# Designing a nanobody against bacterial glycyl-tRNA ligase

Target, bacterial glycyl-tRNA ligase: MHLNPVLAPYKVAILPLSKQLKEEAEELLLAFVKEFSTTYDETGSIGKRYRRQDSIGTPYCVTVDFDSKDNKTYTLRDRDTMEQVRMSKEEIIKFVKEKIRF

Starting nanobody, numbered sequentially along the chain: EVQLVESGGGVVQPGGSLRLSCAASGSISITGNTYWYRQAAGIERELIATIIRTGHPVYVDSVKGRFTISRDNSENTMYLQMNSLRAEDTGLYYCAAGSGAYTPAVKYWGQGTLVTVSS

Predicted complex (target, then binder):
Amino acid sequence: MHLNPVLAPYKVAILPLSKQLKEEAEELLLAFVKEFSTTYDETGSIGKRYRRQDSIGTPYCVTVDFDSKDNKTYTLRDRDTMEQVRMSKEEIIKFVKEKIRF
Amino acid sequence: EVQLVESGGGVVQPGGSLRLSCAASGSISITGNTYWYRQAAGIERELIATIIRTGHPVYVDSVKGRFTISRDNSENTMYLQMNSLRAEDTGLYYCAAGSGAYTPAVKYWGQGTLVTVSS
């Protein structure tokens, strides 16, 4: 079941791919918590995390990888389309806010 | 009536410590996202720490390693432990909360507690 993003308890889950990326992921979390409900998931493989977030209705997962440290872009996965797009922090905020808008 | 009340501010020397408390009353629940902001003279309030609903704490770089946010759900109270205080930490410290467990926007603000770090 795919909850409408407006109704989802969390809008975004932040997924650091490595513990070395914790600082980068937490910086992103700090920015997002002011804009929409956001959770943080660092446990298990990326596929397990996707499944965990899908099961609680989270429409978007944002993955932090080593390229993120260098260029400040992150991969946004859309639960419904399964598409992944690399975006900046500001682009993600704008995109998600447009999707949860009434 | 819904209130957030900060306490624990005061005057302290550089290197010193203070512990701030934020007690929530009425229908405010600190089990959602809760926040500490600070405001230095002539500057907009800035977010310095948050603890998200799942309990994960997050800090801005300027306080990371020196400040610890925590909460006591049974007392509906949030805390900010401030160690190794510096002159630039001087300001009004506000706690803040949204209106519900998953609400990201701040709706409720405390009155602020003054922290002065001076030699």
């Amino acid at each position: 079941m795919h909850l409408n993003p407006v109704l989802a308890p969390y809008k975004v889950a932040i997924l650091p791919l490595s513990k070395q990326l914790k600082e980068e992921a937490e910086e992103l979390l700090l920015a997002f918590v002011k804009e929409f409900s956001t959770t943080y998931d660092e446990t298990g493989s990326i596929g397990k995390r996707y499944r965990r977030q899908d099961s609680i209705g989270t429409p978007y997962c944002v993955t932090v990888d080593f390229d993120s440290k260098d260029n400040k872009t992150y991969t946004l996965r859309d639960r419904d389309t399964m598409e992944q797009v690399r975006m900046s922090k500001e682009e993600i905020i704008k995109f998600v806010k447009e999707k949860i808008r009434f | 009536e819904v209130q957030l009340v900060e306490s624990g501010g005061g005057v302290v020397q550089p290197g010193g410590s203070l512990r701030l408390s934020c007690a929530a009353s009425g229908s405010i629940s600190i089990t959602g996202n809760t926040y500490w902001y600070r405001q230095a003279a002539g500057i907009e309030r800035e977010l310095i720490a948050t603890i998200i609903r799942t309990g994960h704490p997050v800090y801005v770089d300027s306080v990371k390693g020196r400040f610890t946010i925590s909460r006591d759900n049974s007392e509906n109270t949030m805390y900010l432990q401030m160690n190794s205080l510096r002159a630039e930490d001087t300001g009004l410290y506000y706690c803040a909360a949204g209106s519900g467990a998953y609400t990201p926007a701040v709706k409720y603000w405390g009155q602020g507690t003054l922290v002065t770090v001076s030699s």

All structures and binding changes here were predicted by a computational model, not measured.

## Candidate 1: G98R

G98R, in CDR3, was predicted to boost binding over the starting design. Glycine had made no lasting contact, whereas arginine hydrogen-bonded to the backbone of target V33 and K34 and lay against F36. Its long, positive side chain probably suited the exposed carbonyls near the end of that helix. Elsewhere, binder N33 gained a hydrogen bond to the backbone of target T38, while binder T50 and I52 picked up target V33 and Y40, respectively. This became the best design so far.

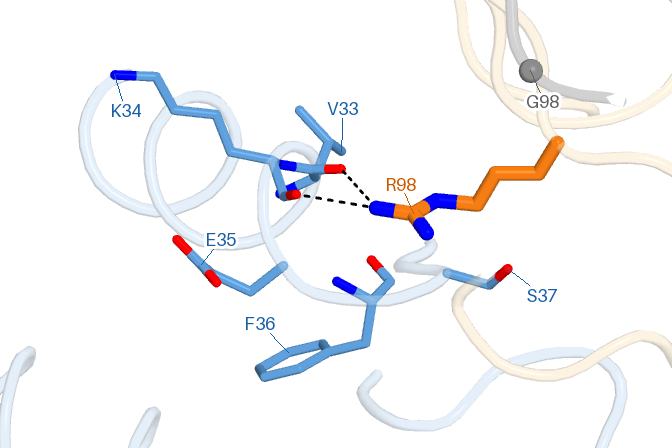
G98R beside target V33 to S37, with the old residue in gray, the new one in orange and the target in blue. The close-ups each come from a single predicted structure, whose polar contacts are dashed; the description keeps to bonds found in a majority of the models.

## Candidate 2: T50F, R53T, H56E

The CDR2 changes T50F, R53T and H56E gave a large predicted loss and were dropped. The original residues had met target V33, Y10, and E26 and Y40, respectively, but the variant could not be placed reliably. Glutamate may have turned the hydrogen bond with target E26 into repulsion, or phenylalanine may have crowded V33, though no change was tested alone.

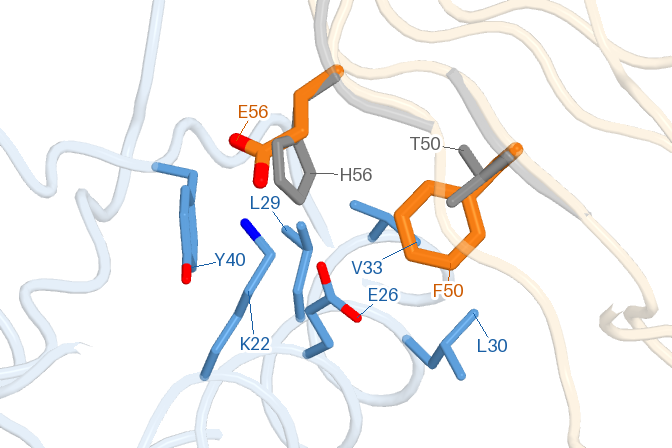
H56E and T50F laid onto the earlier pose, near target E26, L29, V33 and Y40.

## Candidate 3: P104A

P104A left predicted binding about the same and was not kept. This CDR3 proline had only grazed target K11, and alanine found no consistent partner, so there seemed to be little to lose.

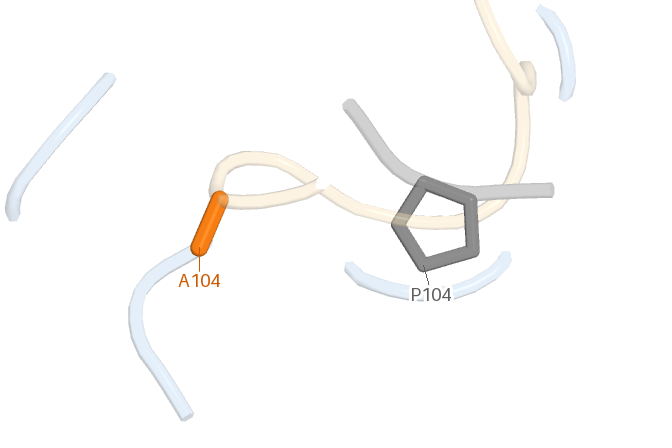
P104A, with the old binder laid onto the new pose and no target residue close enough to draw.

## Candidate 4: I52T, R98T

With I52T and R98T, the modelled interface deteriorated sharply, and the pair was discarded. Binder I52 in CDR2 had rested against target L29, T39 and Y40, and R98 had bonded to the target backbone. No dependable pose emerged afterwards. Threonine offers less nonpolar surface than isoleucine and much less reach than arginine, so either change could have hurt.

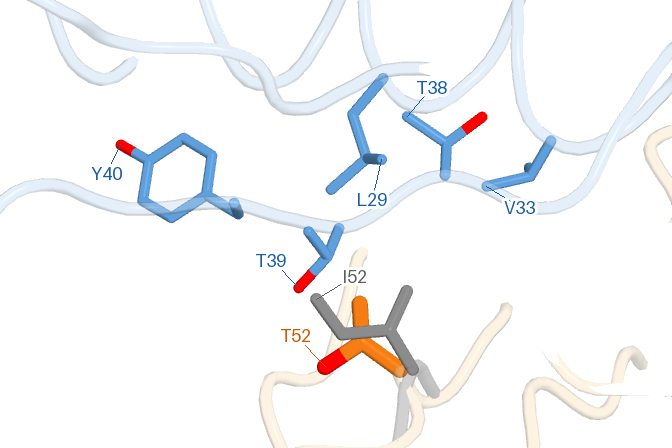
I52T laid onto the earlier pose, near target L29, T39 and Y40.

## Candidate 5: V58L, Y59F

V58L and Y59F, both in CDR2, were predicted to diminish binding and were not kept. Leucine met target E26, L29 and L30 just as valine had, and binder position 59 still only brushed L30. However, binder T50 lost target V33, and I52 lost target L29. The larger leucine may have propped its neighbours away from the helix.

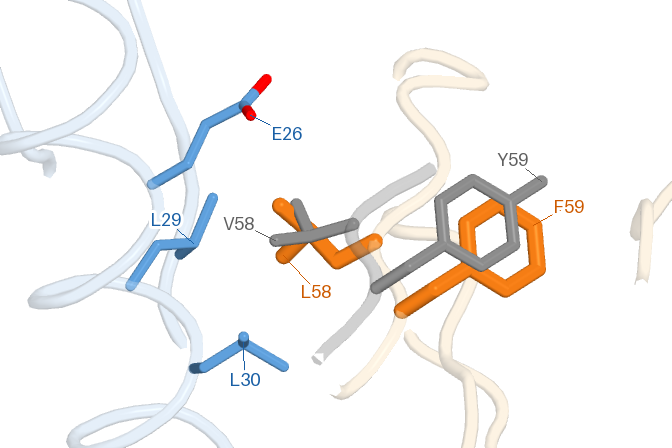
V58L and Y59F beside target E26, L29 and L30.

## Candidate 6: A101I

The CDR3 change A101I made no appreciable difference to predicted binding, so alanine stayed. Faint contact with target A8 and P9 gave way to equally faint contact with L7, suggesting that the extra hydrophobic bulk had found no pocket.

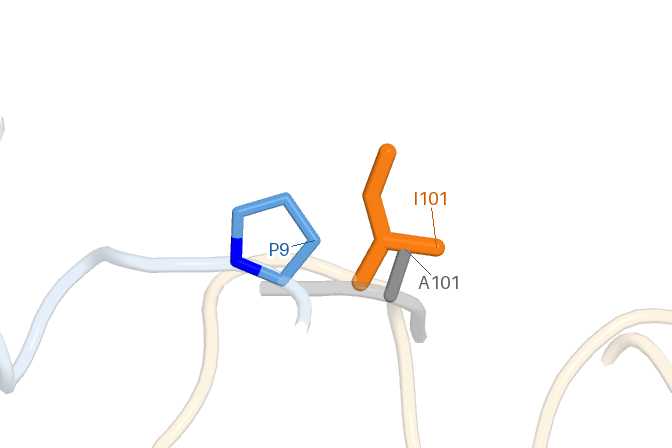
A101I near target P9.

## Candidate 7: R98A, Y102R, P104G

A predicted loss followed R98A, Y102R and P104G, and none was retained. Alanine gave up arginine's hold on target V33, K34 and F36. Binder R102 left the edge of target V6 to P9 for the target's C-terminal F102, and G104 only skimmed target V33, F36 and S37.

Binder N33 and I52 lost target T38 and Y40, respectively, and framework D61 came near the like charge of target E27. Removing R98 was a plausible cause, but was not isolated.

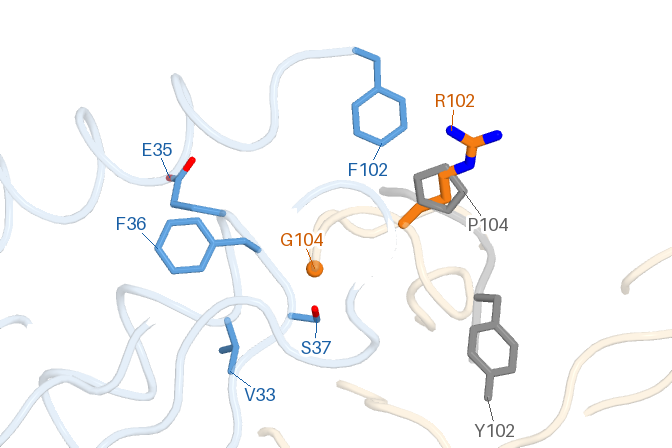
P104G and Y102R near target V33, F36, S37 and F102, with the old binder laid onto the new pose.

## Candidate 8: N33D, R98K, Y102F

The modelled interface deteriorated with N33D, R98K and Y102F, which were set aside. Lysine kept the positive charge but hydrogen-bonded to target S37 instead of the V33 and K34 backbone, hinting that arginine's broad array of donors mattered beyond its charge. In CDR1, D33 lost the bond to target T38 and Y35 lost its bond to target V33. Binder T50 and I52 also slipped off target V33 and Y40, while the new phenylalanine merely grazed target L7.

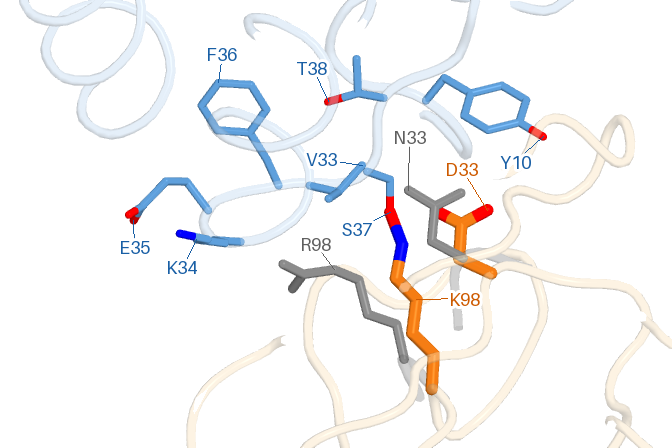
R98K and N33D beside target Y10 and V33 to T38.

## Candidate 9: A101V

Predicted binding held level with A101V, which was not adopted. Alanine's light touch on target A8 and P9 disappeared, and valine made no stable contact. As with isoleucine, a larger hydrophobic residue here appeared to add nothing.

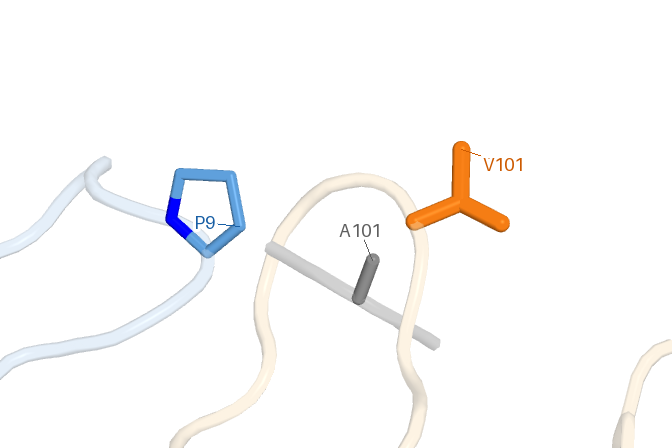
A101V near target P9.

## Candidate 10: V58Y

V58Y was predicted to diminish binding greatly and was rejected. Valine had sat against target E26, L29 and L30, and with tyrosine the binder had no reliable placement. Taken with the leucine candidate, this suggested too little room against the helix for a bigger side chain.

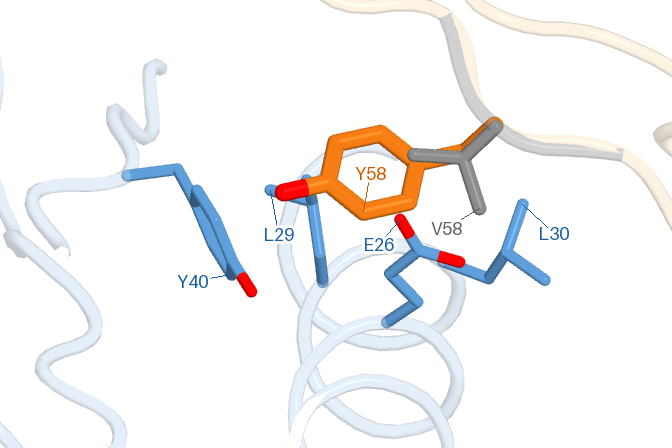
V58Y laid onto the earlier pose, beside target E26, L29, L30 and Y40.

## Candidate 11: Y35D, Y59H, Y102F

Together, Y35D, Y59H and Y102F produced a predicted loss and were dropped. Binder Y35 had both leaned on target V33 and bonded to its backbone, and the short aspartate did neither. H59 still only brushed target L30, while the new phenylalanine settled on target P9.

Binder V60 gained target L30, P104 gained target E35, and K64 formed a salt bridge with target E23. These apparently did not make up for the losses, which extended to binder N33, T50 and I52 at target T38, V33 and Y40.

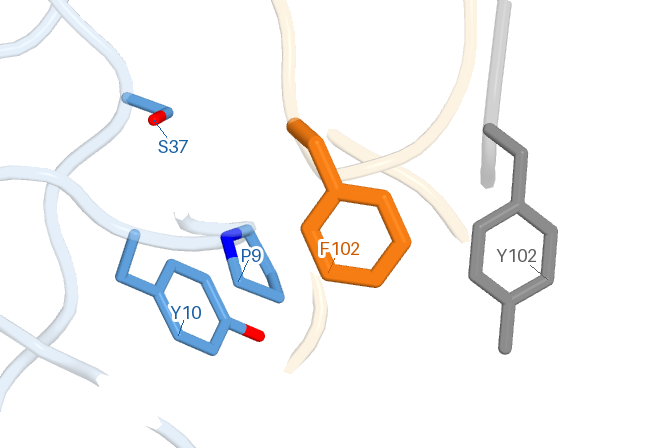
Y102F near target P9, Y10 and S37, with the old binder laid onto the new pose.

## Candidate 12: V58A, P104G

V58A and P104G brought a large predicted gain and joined G98R in the best design so far. Alanine kept contact with target E26 and L30 but no longer reached L29, and binder H56 now nestled against target E26. Position 104 stayed peripheral, grazing target S37 instead of K11. The smaller residue at 58 may have let CDR2 seat more comfortably, although this candidate could not exclude a contribution from glycine.

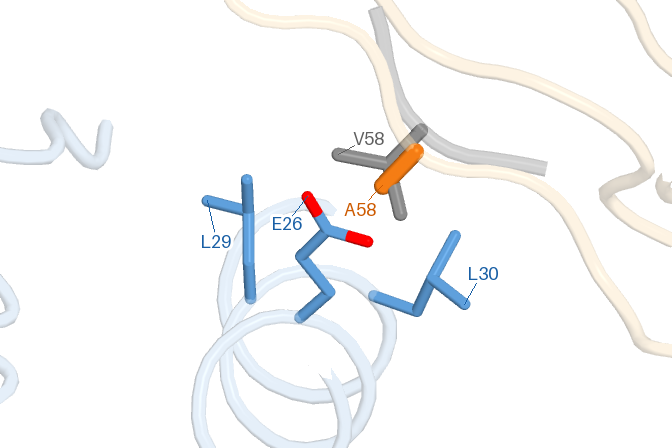
V58A beside target E26, L29 and L30.

## Candidate 13: A58V, R98S, Y102R

The modelled interface deteriorated badly with A58V, R98S and Y102R, so none was kept. Valine regained target L29, serine lost arginine's contacts with target V33, K34, F36 and S37, and R102 made a backbone hydrogen bond to target K11. The binder shifted, with N33 losing target T38 and I52 losing target Y40. Renewed crowding at 58 and a missing anchor at 98 could both have contributed.

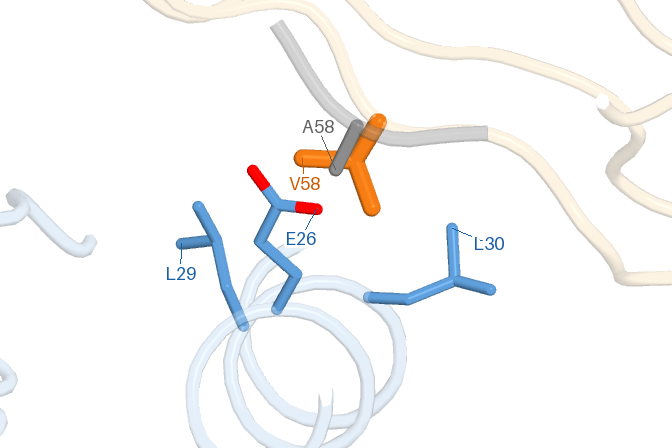
A58V beside target E26, L29 and L30.

## Candidate 14: T103Y

T103Y in CDR3 was predicted to be roughly neutral and was not carried forward. Threonine had skimmed target V6 to P9 and K11, whereas tyrosine lay against L7, A8 and P9. The contacts did not explain why fuller packing brought no benefit.

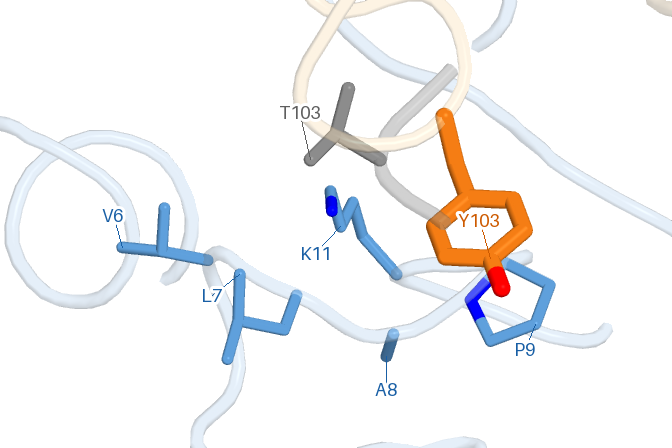
T103Y beside target V6 to P9 and K11.

## Candidate 15: N33D, R53S

N33D with R53S was predicted to diminish binding, and both were discarded. Binder D33 lost the hydrogen bond to the backbone of target T38, perhaps because aspartate lacks asparagine's amide donor. In CDR2, S53 hydrogen-bonded to target Y10, where arginine had provided packing. Either exchange could have been costly.

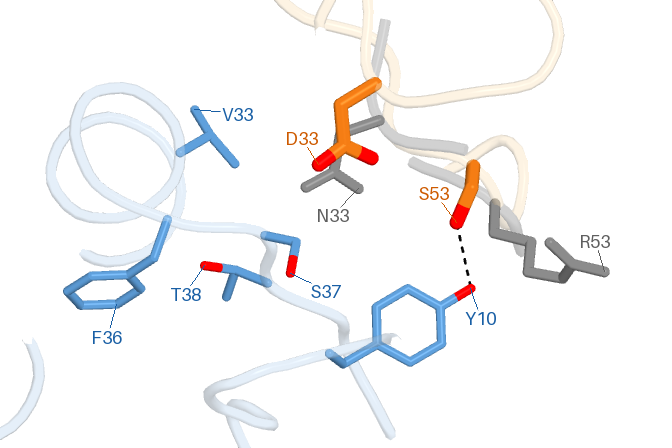
N33D and R53S near target Y10, S37 and T38.

## Candidate 16: I52L, S99K, Y102R

Combining I52L, S99K and Y102R gave a predicted loss, leaving the best design so far unchanged. Leucine preserved isoleucine's contacts with target L29, T39 and Y40, CDR3 position 99 still had no steady partner, and R102 moved from near target L7 onto the target's F102. Binder Y35 lost its bond to target V33 and H56 lost its packing against target E26, which may have accounted for the decline.

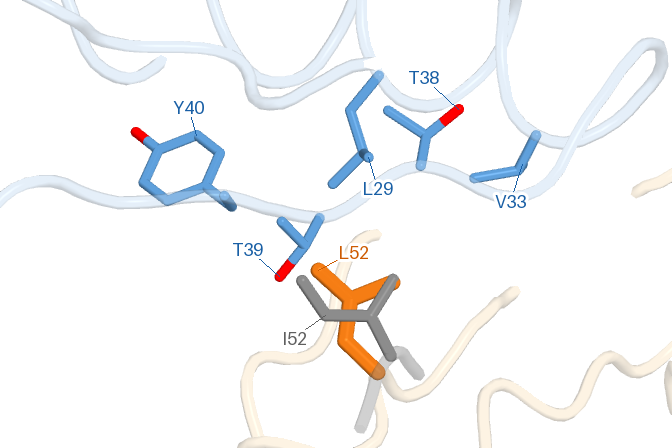
I52L beside target L29, T39 and Y40.

## Candidate 17: N33D, I52L, T54N

The modelled interface improved with N33D, I52L and T54N, and all three entered the best design so far. Binder D33 traded the backbone of target T38 for a hydrogen bond and packing with Y10. L52 still covered target L29, T39 and Y40. In CDR2, N54 hydrogen-bonded to the backbone of target Y40, which threonine had barely reached.

These gains apparently outweighed the loss of binder Y35's bond and T50's packing at target V33, and of R53's contact with target Y10. N33D and I52L had each appeared in losing combinations, so T54N was a tempting explanation, but it was never tested alone.

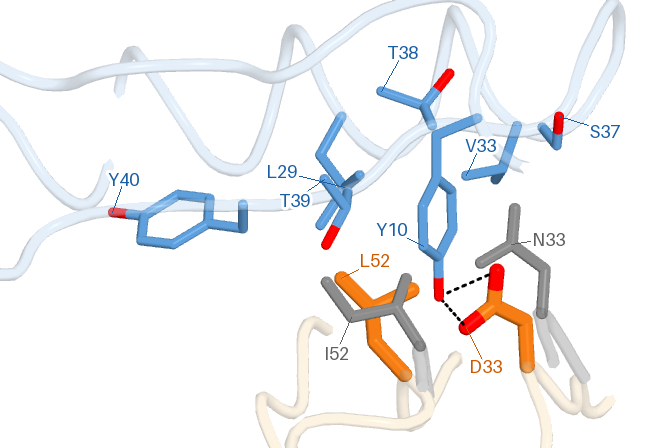
I52L and N33D among target Y10, L29, T38, T39 and Y40.

## Candidate 18: A58V

A58V alone caused a large predicted loss, so alanine stayed. Valine added target L29 to the existing contacts with E26 and L30, but binder L52 lost L29 in turn. This isolated the importance of position 58, where the extra methyl groups probably wedged the neighbouring leucine away from the helix.

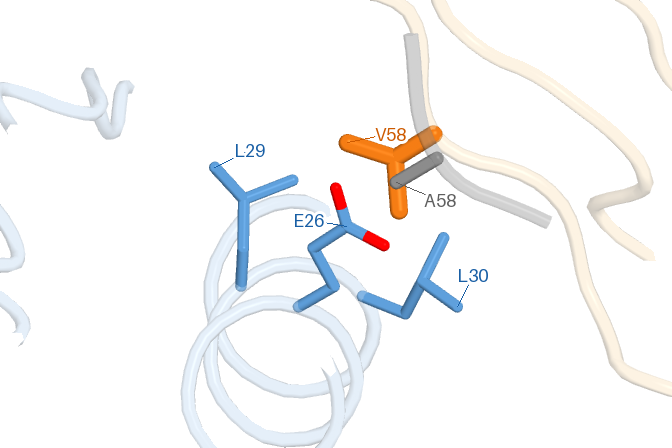
A58V against target E26, L29 and L30.

## Candidate 19: L52T, R98S, A105L

L52T, R98S and A105L were predicted to diminish binding severely and were rejected. Threonine kept target L29 but lost T39 and Y40, serine surrendered target V33, F36 and S37, and binder D33 came off target Y10. In CDR3, L105 reached target E35 and F36, while binder R53 and H56 gained packing against target Y10 and E26. These additions seemed a poor exchange for what the longer side chains at 52 and 98 had provided.

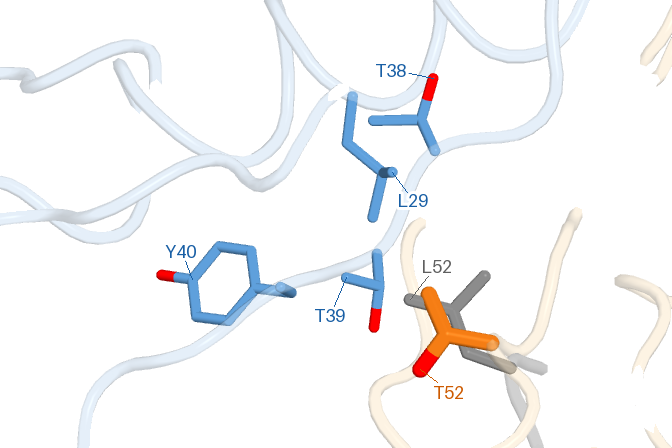
L52T beside target L29, T38, T39 and Y40.

## The final design

Candidate 17 was the best overall, with a large predicted gain over the start and a confidently modelled interface. It carried N33D, I52L, T54N, V58A, G98R and P104G.

Final sequence: EVQLVESGGGVVQPGGSLRLSCAASGSISITGDTYWYRQAAGIERELIATILRNGHPAYVDSVKGRFTISRDNSENTMYLQMNSLRAEDTGLYYCAARSGAYTGAVKYWGQGTLVTVSS

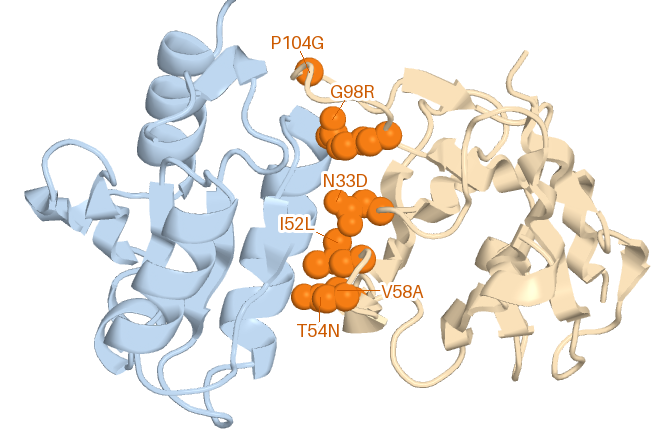
The final complex, with the target in pale blue, the binder in pale orange and side chains that differ from the start as orange spheres.

## What this target wants from a binder

The predictions most clearly favored arginine at binder position 98, reaching the backbone of target V33 and lying against F36 and S37, and a small alanine at 58, facing target E26 and L30. Each was supported by a single-change candidate.

Around them, the favored design had an aliphatic residue at 52 covering target L29, T39 and Y40, and H56 bridging target E26 and Y40. Binder Y35 rested on target V33, framework L47 met target L30 and K34, and K64 paired with target E23. Hydrogen bonds from binder D33 to target Y10 and from N54 to the backbone of target Y40 were favored only as part of a combination with L52.

The predictions argued against valine or anything bulkier at 58. Every candidate that replaced R98, even with lysine, or put threonine at 52 also fared worse, though always alongside other changes. Extra bulk at 101 or 103 brought no predicted benefit. Overall, the models favored an uncrowded fit against the target helix and hydrogen bonds to its exposed backbone over simply adding contacts.